Side-chain changes in a minibinder against a Fodinibius DUF4296 domain-containing protein

The binder covers a largely helical surface of the DUF4296 domain-containing protein from Fodinibius, where aliphatic and aromatic side chains lie among glutamines, lysines and other polar groups. It has 63 residues, arranged as an N-terminal loop followed by two helices.

Target sequence: MFKNIFLLLLLLSFVGCNDEEKPENLIPEEKYTPMLVEMQLLKSYSENSKVDTTTVDSLTSEVFKKYEVTQNQFHKSHTYYQQFPAEQKKRVEQAIEKLKMELVTKNDSTSTPSPDEKPAPTKQ

Starting binder sequence: QPPPLNLGPNVKNPEDKKIAVEAQIELIKAMAEVYEKLGSKEAIELAKMLYKSLEKFVKEQLQ

Co-folded model of the target and the binder:
């Protein structure tokens, strides 16, 4: 009985053998999904602002530092995950729900006027 | 050197590509709506950039 469980665990060790272009350091879904959101924001910023490439590179580096992954790691992970569009759609849906939940949470935190938030007058 | 910010779908199967395109549209749209509702000057600027990226993405998929 326990022998069969150990054999099953050994078989799970072989599950990492994919015939697709799986990256060496695939970013786990839990980390990749919020990164996808931040990378989309950076893409939109770089495409639609007149900032120089040095500024975009600096912001991009901060995202990679925050998640403790490399640019190459993200690129390869994104390419891999996109080969499964139905699963990628589910990740996107999860990311959207998390964004909406964070908005509600932040509005609760910021809905109370801070007495020390802006010592300067709020009038024009 | 193109930036590694290419988030577009890389899928050849037409049904799978449609799923990926729709998911990308929903993500960009939801992000823009969230920043719009935050309402700060910076958030509204980001929302505008996200709506512009959405328009570009949709046009690219129709061509």
């Amino acid at each position: 009985m326990f022998k069969n469980i150990f054999l099953l665990l050994l078989l799970l060790s072989f599950v990492g053998c994919n015939d697709e272009e799986k990256p060496e350091n695939l970013i786990p879904e839990e980390k990749y999904t919020p990164m996808l959101v931040e990378m989309q924001l950076l893409k939109s910023y770089s495409e639609n602002s007149k900032v120089d490439t040095t500024t975009v590179d600096s912001l991009t580096s901060e995202v990679f530092k925050k998640y403790e992954v490399t640019q190459n790691q993200f690129h390869k992970s994104h390419t891999y995950y996109q080969q499964f569009p139905a699963e990628q759609k589910k990740r996107v849906e999860q990311a959207i729900e998390k964004l909406k939940m964070e908005l509600v949470t932040k509005n609760d935190s910021t809905s109370t006027p801070s007495p020390d938030e802006k010592p300067a007058p709020t009038k024009q | 050197q193109p930036p590694p910010l290419n988030l577009g779908p890389n899928v050849k199967n037409p049904e799978d590509k449609k799923i990926a395109v729709e998911a990308q549209i929903e993500l960009i749209k939801a992000m823009a709506e969230v920043y719009e509702k935050l309402g700060s000057k910076e958030a509204i600027e980001l929302a505008k950039m996200l709506y512009k990226s959405l328009e570009k993405f949709v046009k690219e998929q129709l061509q």

All structures and effects described here are computational predictions, assessed at the binding interface rather than measured. Every mutation is in the binder, and each variant is compared with its parent, the best design up to that point.

1. With p.Leu7Lys, p.Asp16Gly and p.Ala30Leu, the modelled interaction gets much weaker. In the parent, loop residue Leu7 lies against target Met39, Gln40, Lys43, Phe74 and His78, and its backbone hydrogen-bonds to His78 and Gln82. Lys7 holds no steady contact, and the binder shifts. In helix 1, Gly16 only grazes target Pro85, while Leu30 keeps the contact with target Ile96. A charge in the partly hydrophobic Leu7 site is a plausible cause, although glycine may also loosen the helix.

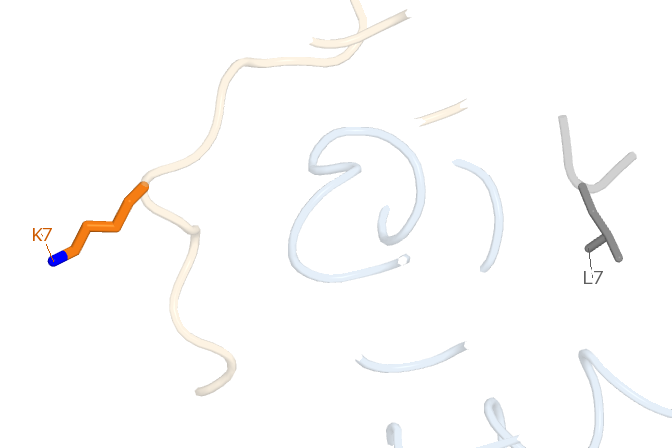
The p.Leu7Lys site with the old binder laid onto the new pose, old side chain gray and new orange; target residues, blue in these close-ups, are too distant to be drawn here. Dashes in these pictures mark polar contacts in a single prediction; a bond that most other predictions lack is treated as absent in the text.

2. The helix 1 mutations p.Ile19Ala and p.Leu27Val weaken the modelled interaction. Ala19 still meets target Pro85 but no longer reaches Lys89. Val27 keeps target Val92 and exchanges Leu36 for Gln40. Both side chains are smaller, so the helix probably covers the target's nonpolar surface less completely. The starting design remains the parent.

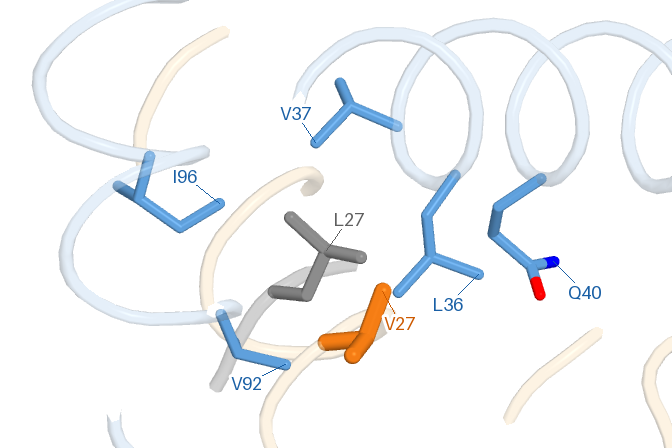
Binder p.Leu27Val with target Leu36, Val37, Gln40, Val92 and Ile96.

3. Combining p.Ala23Ser with p.Met49Gln makes the modelled interaction stronger, and this variant becomes the parent. Ser23, in helix 1, meets target Lys89 and Val92 as alanine did. Gln49, in helix 2, retains target Tyr45 and the backbone hydrogen bond to Asn48, but loses Ser49. An amide may suit this polar neighbourhood better than methionine, though no new contact explains the gain.

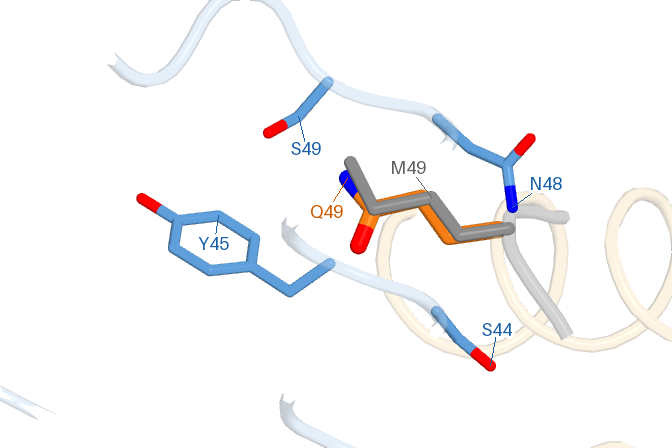
Binder p.Met49Gln with target Ser44, Tyr45, Asn48 and Ser49.

4. The modelled interaction is far weaker with p.Leu5Lys, p.Asp16Asn and p.Lys52Glu, and the binder cannot be placed reliably. In the parent, Leu5 rests on target Phe74, Asp16 on Pro85 and Lys52 on Asn48. Lysine may be a poor partner for the aromatic ring, and glutamate could be repelled by target Glu47, but neither effect is isolated.

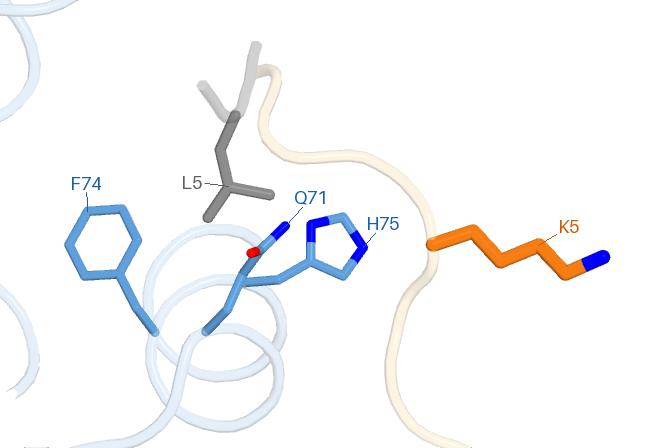
Binder p.Leu5Lys, laid onto the parent's pose, with target Gln71, Phe74 and His75.

5. Introducing p.Pro9Gln and p.Gln49Trp leaves the modelled interaction about the same. Loop position 9 only brushes target Gln82 with either residue. Trp49 adds target Ser44 and Ser49 to the existing Tyr45 and Asn48 contacts, while the binder's Leu5 and Leu7 exchange some partners. Extra bulk at this polar site appears to be accommodated without benefit, and the parent is retained.

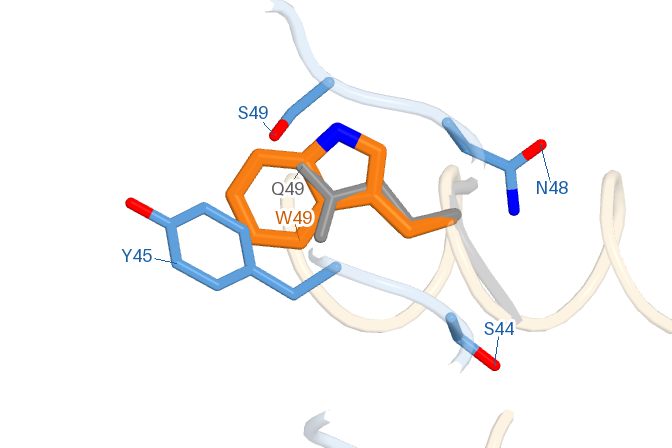
Binder p.Gln49Trp with target Ser44, Tyr45, Asn48 and Ser49.

6. With p.Asn10Thr, p.Ala20Leu and p.Tyr35Trp, the modelled interaction gets stronger, and all three are carried forward. Asn10 hardly reached target Gln82, whereas Thr10 hydrogen-bonds to it through both backbone and side chain. Leu20 extends from helix 1 onto target Gln82, Pro85 and Gln88, where alanine only skimmed Pro85. Trp35, in the same helix, adds target Leu99 to its Leu41 contact. Better hydrogen bonding and fuller nonpolar coverage could both contribute.

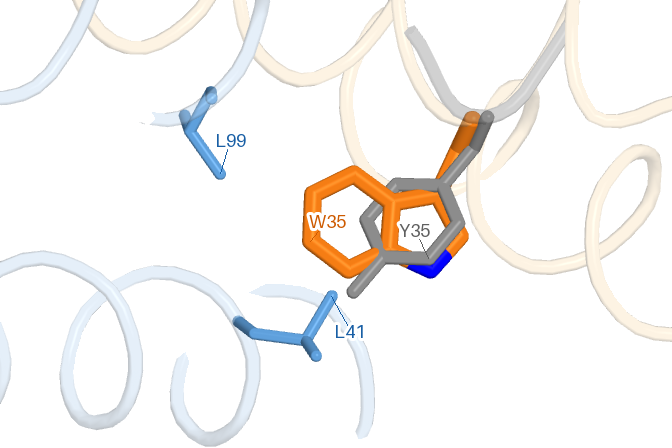
Binder p.Tyr35Trp with target Leu41 and Leu99.

7. The set p.Gln1Trp, p.Leu27His and p.Gln49Ser greatly weakens the modelled interaction, leaving no dependable binding mode. In the parent, Gln1 has no steady partner, Leu27 sits against target Val92, and Gln49 meets target Ser44, Tyr45 and Asn48. A polar imidazole facing valine is a likely liability, although the shortened side chain at 49 may also matter.

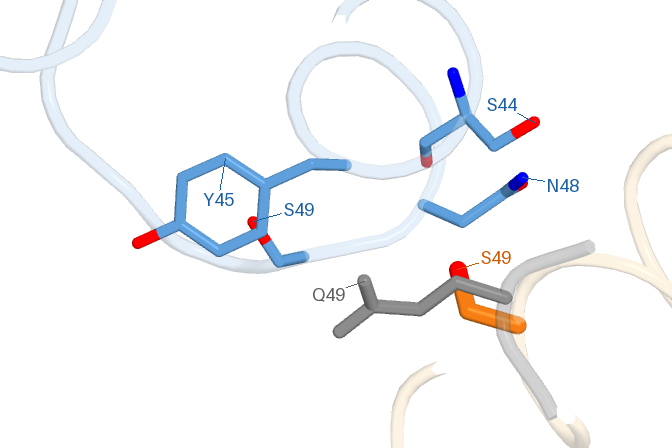
Binder p.Gln49Ser, laid onto the parent's pose, with target Ser44, Tyr45, Asn48 and Ser49.

8. After p.Asn6Asp and p.Trp35Tyr, the modelled interaction is essentially unchanged, so the parent stands. Loop position 6 remains at the fringe of target His78. Tyr35 keeps target Leu41 and gives up Leu99. Because this reversal has no evident cost, the gain in variant 6 probably owes more to Thr10, Leu20 or both than to tryptophan.

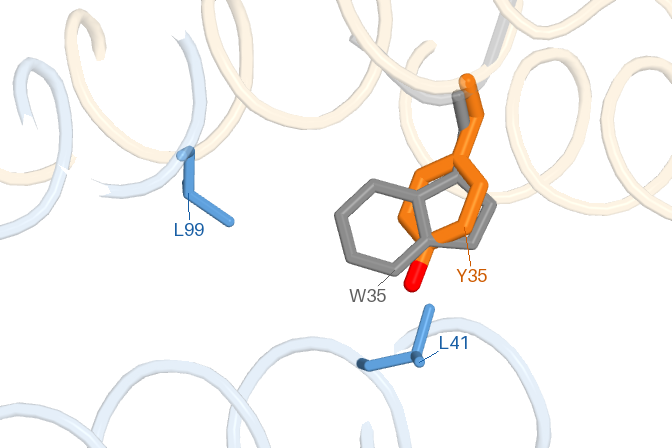
Binder p.Trp35Tyr with target Leu41 and Leu99.

9. The mutations p.Gly8Ser, p.Ser23Ala and p.Ile28Met make no clear difference to the modelled interaction and are not kept. Ser8 preserves the backbone hydrogen bond to target Gln82 and adds contact with Thr79. Ala23 reaches target Lys89 as well as Val92, and Met28 meets target Gln40 as isoleucine did. The pose shifts, and binder Leu7 leaves target Met39, Gln40 and Phe74, so gains and losses may cancel.

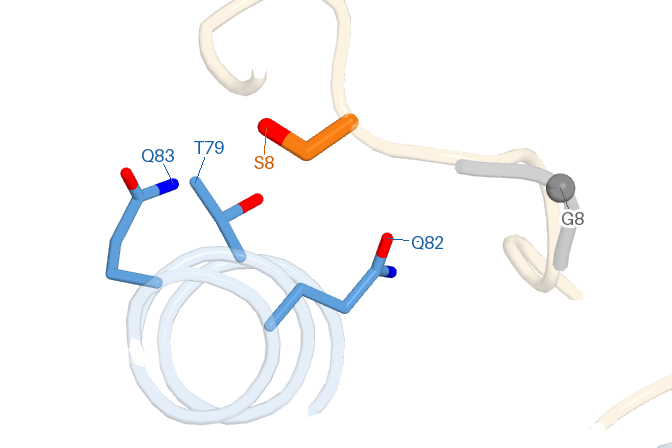
Binder p.Gly8Ser with target Thr79, Gln82 and Gln83, the old binder laid onto the new pose.

10. With p.Asp16Leu, p.Leu20His and p.Ser53His, the modelled interaction becomes much weaker. Leu16 still touches target Pro85, and His20 keeps leucine's partners while hydrogen-bonding to the target Gln82 backbone. In helix 2, the small Ser53 hydrogen-bonds to target Ser44, Glu47 and Asn48; His53 bonds to Gln40 and Glu47 instead, and the binder moves. The ring may be too large for the serine's polar niche, and the new hydrogen bonds evidently do not compensate.

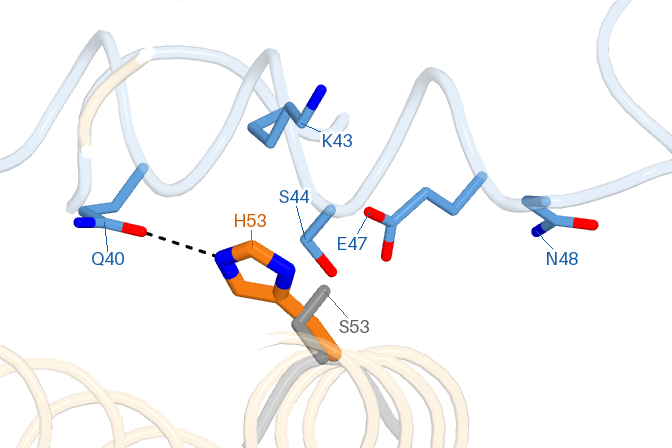
Binder p.Ser53His with target Gln40, Lys43, Ser44, Glu47 and Asn48.

11. A far weaker modelled interaction follows p.Asn6Glu, p.Ile28Lys and p.Lys37Leu, with no trustworthy placement of the binder. In the parent, Asn6 is peripheral, while Ile28 and Lys37 of helix 1 contact target Gln40 and Leu103, respectively. Position 6 accepted an acid in variant 8 and position 28 accepted methionine in variant 9. Burying a charge at 28 is therefore a reasonable suspect, though Leu37 is not excluded.

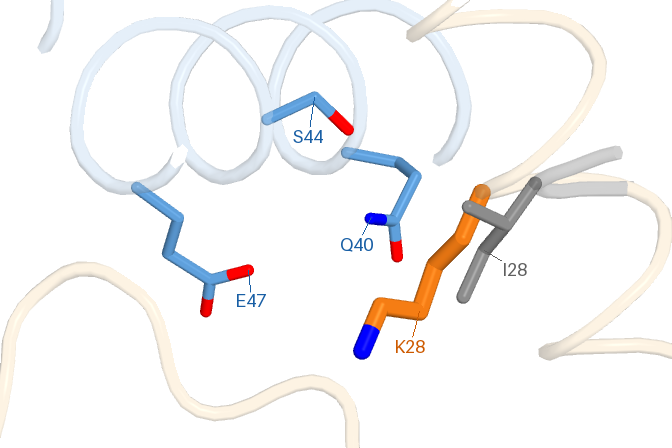
Binder p.Ile28Lys with target Gln40, Ser44 and Glu47.

12. Pairing p.Ser23Tyr with p.Met31Glu sharply weakens the modelled interaction, and the docking becomes uncertain. The parent's Met31 reaches from helix 1 to target Val37, Gln40 and Leu41, a mostly hydrophobic site where a carboxylate would be costly to bury. Tyrosine may also crowd target Val92, which the much smaller Ser23 already touches.

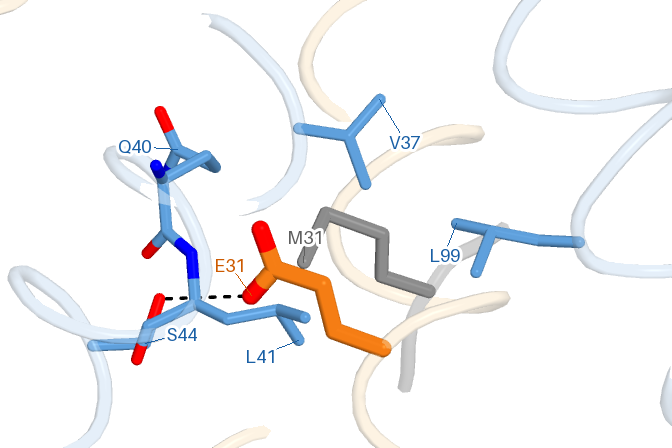
Binder p.Met31Glu with target Val37, Gln40, Leu41, Ser44 and Leu99.

13. The modelled interaction holds roughly steady with p.Gly8Ala and p.Tyr51Arg, and the parent is unchanged. Like serine before it, Ala8 touches target Thr79 and keeps the backbone bond to Gln82, while binder Leu7 again loses Met39, Gln40 and Phe74. The loop seems able to rearrange around a small side chain here. Position 51, in helix 2, has no steady target partner with either residue.

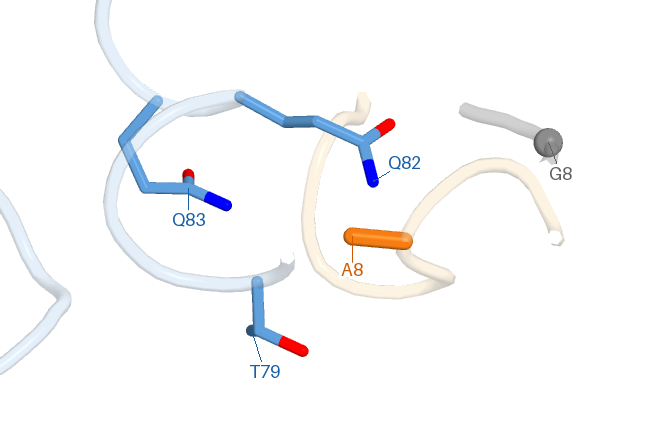
Binder p.Gly8Ala with target Thr79, Gln82 and Gln83, the old binder laid onto the new pose.

14. With p.Met31Leu and p.Leu38Arg, the modelled interaction is again comparable to that of the parent, which is retained. Leu31 keeps target Gln40 and Leu41 and trades Val37 for Leu99, suggesting that another nonpolar side chain can serve. Arg38, in helix 1, leaves target Leu103 and Lys106 and merely grazes Ser109. A new salt bridge between binder Lys56 and target Glu47 may offset that loss.

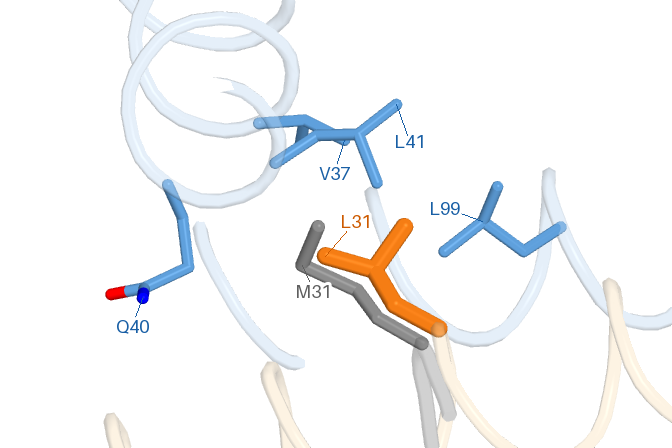
Binder p.Met31Leu with target Val37, Gln40, Leu41 and Leu99.

15. Together, p.Pro3Asp and p.Gln49Asn strengthen the modelled interaction, giving a new parent. Position 3 has no steady contact before or after, but neighbouring binder Pro4 now lies against target Thr60 and Gln71. Asn49 drops target Tyr45 while keeping Ser44 and the backbone hydrogen bond to Asn48. Replacing a proline may let the loop settle onto the target, although the shorter amide could also contribute.

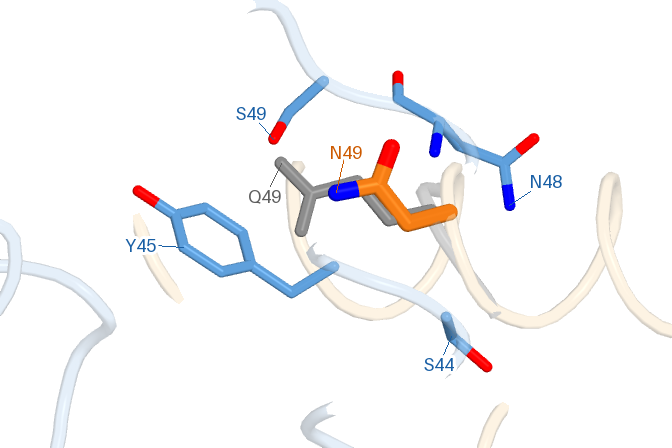
Binder p.Gln49Asn with target Ser44, Tyr45, Asn48 and Ser49.

16. The modelled interaction weakens greatly with p.Leu20Ile, p.Gln24Ser and p.Leu27Val, and no reliable pose emerges. All three lie along the contact face of helix 1. In the parent, Leu20 covers target Gln82, Pro85 and Gln88, Gln24 hydrogen-bonds to target Gln40, and Leu27 meets target Val92. Serine is probably too short to make that bond, and the two β-branched residues may fit less well and destabilize the helix.

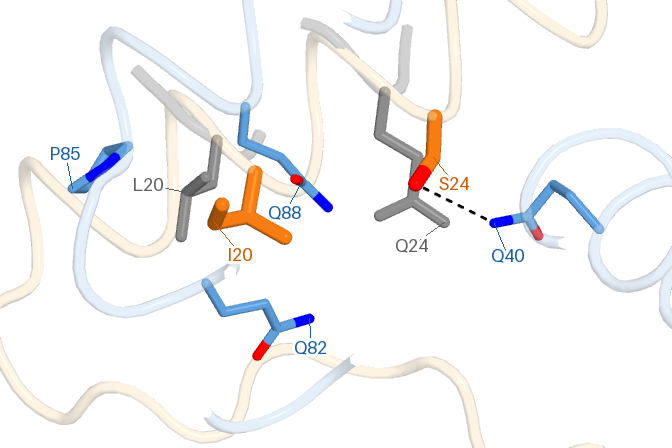
Binder p.Leu20Ile and p.Gln24Ser with target Gln40, Gln82, Pro85 and Gln88.

17. Introducing p.Pro4Glu, p.Ile28Val and p.Met31Pro makes the modelled interaction much weaker. Glu4 keeps target Thr60 and Gln71 but loses Phe64, and Val28 still meets target Gln40. Pro31 loses target Val37 and Gln40, touching Leu41 and Leu99 instead. The pose shifts, and the backbone bonds from binder Leu5 to target Lys43 and from binder Gly8 to target Gln82 disappear. Proline, which lacks an amide hydrogen, plausibly distorts helix 1.

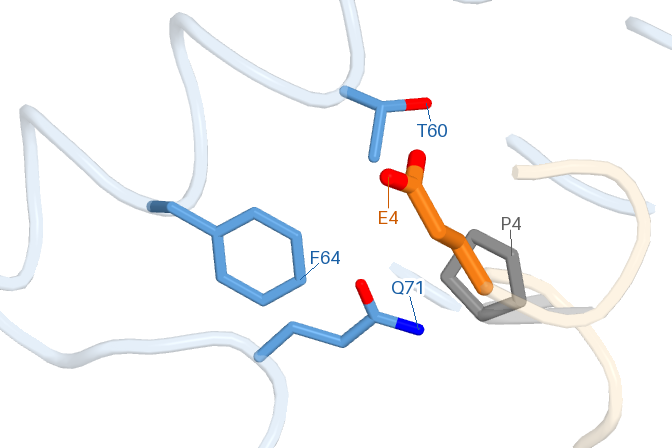
Binder p.Pro4Glu with target Thr60, Phe64 and Gln71.

18. With p.Ser23Asp and p.Leu27Lys, the modelled interaction is far weaker and the binder's position cannot be assigned with confidence. The parent's Ser23 touches target Lys89, and its Leu27 touches target Val92. Aspartate might pair with that lysine, but both mutations bring charge close to a hydrophobic strip, probably at a high cost in lost hydration.

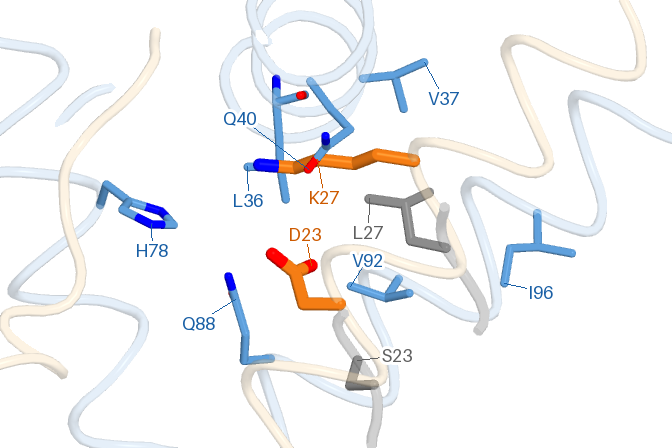
Binder p.Leu27Lys and p.Ser23Asp, laid onto the parent's pose, with target Leu36, Val37, Gln40, His78, Gln88, Val92 and Ile96.

The best design is variant 15, which carries p.Pro3Asp, p.Asn10Thr, p.Ala20Leu, p.Ala23Ser, p.Tyr35Trp and p.Met49Asn. Its interface is confidently predicted, and its modelled interaction is much stronger than that of the starting design.

Final binder sequence: QPDPLNLGPTVKNPEDKKILVESQIELIKAMAEVWEKLGSKEAIELAKNLYKSLEKFVKEQLQ

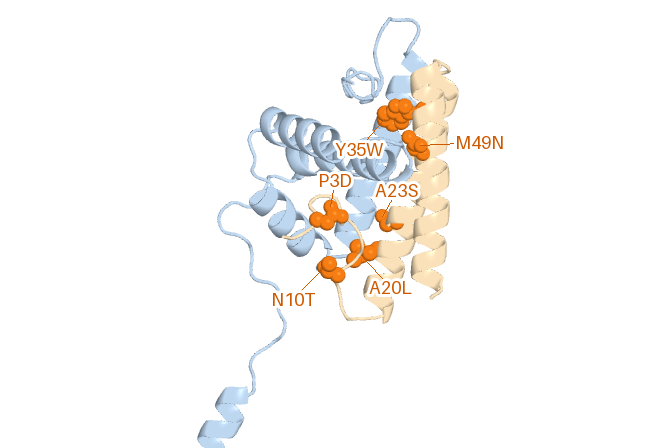
The final complex, with the target pale blue, the binder pale orange and side chains that differ from the start shown as orange spheres.

The predictions favor a binder whose helix 1 lays nonpolar side chains along target Val37, Leu41, Pro85, Val92 and Leu99. That means isoleucine at binder position 19, leucine at 20 and 27, methionine or leucine at 31, and tryptophan or tyrosine at 35. Alanine or serine suits 23, while Gln24 and an uncharged residue such as isoleucine or methionine at 28 meet target Gln40. In the loop, the favored arrangement has Pro4, Leu5 and Leu7 against the target, with a small residue at 8 and Thr10 hydrogen-bonding to target Gln82. On helix 2, it has a small amide at 49 and serine at 53, facing target Ser44, Glu47 and Asn48.

The predictions disfavor charge at binder positions 5, 7, 27, 28 and 31, any of the tested replacements for Leu27, bulk at 23 or 53, and proline within helix 1. Because the mutations were tested in groups, these assignments to single positions remain inferences.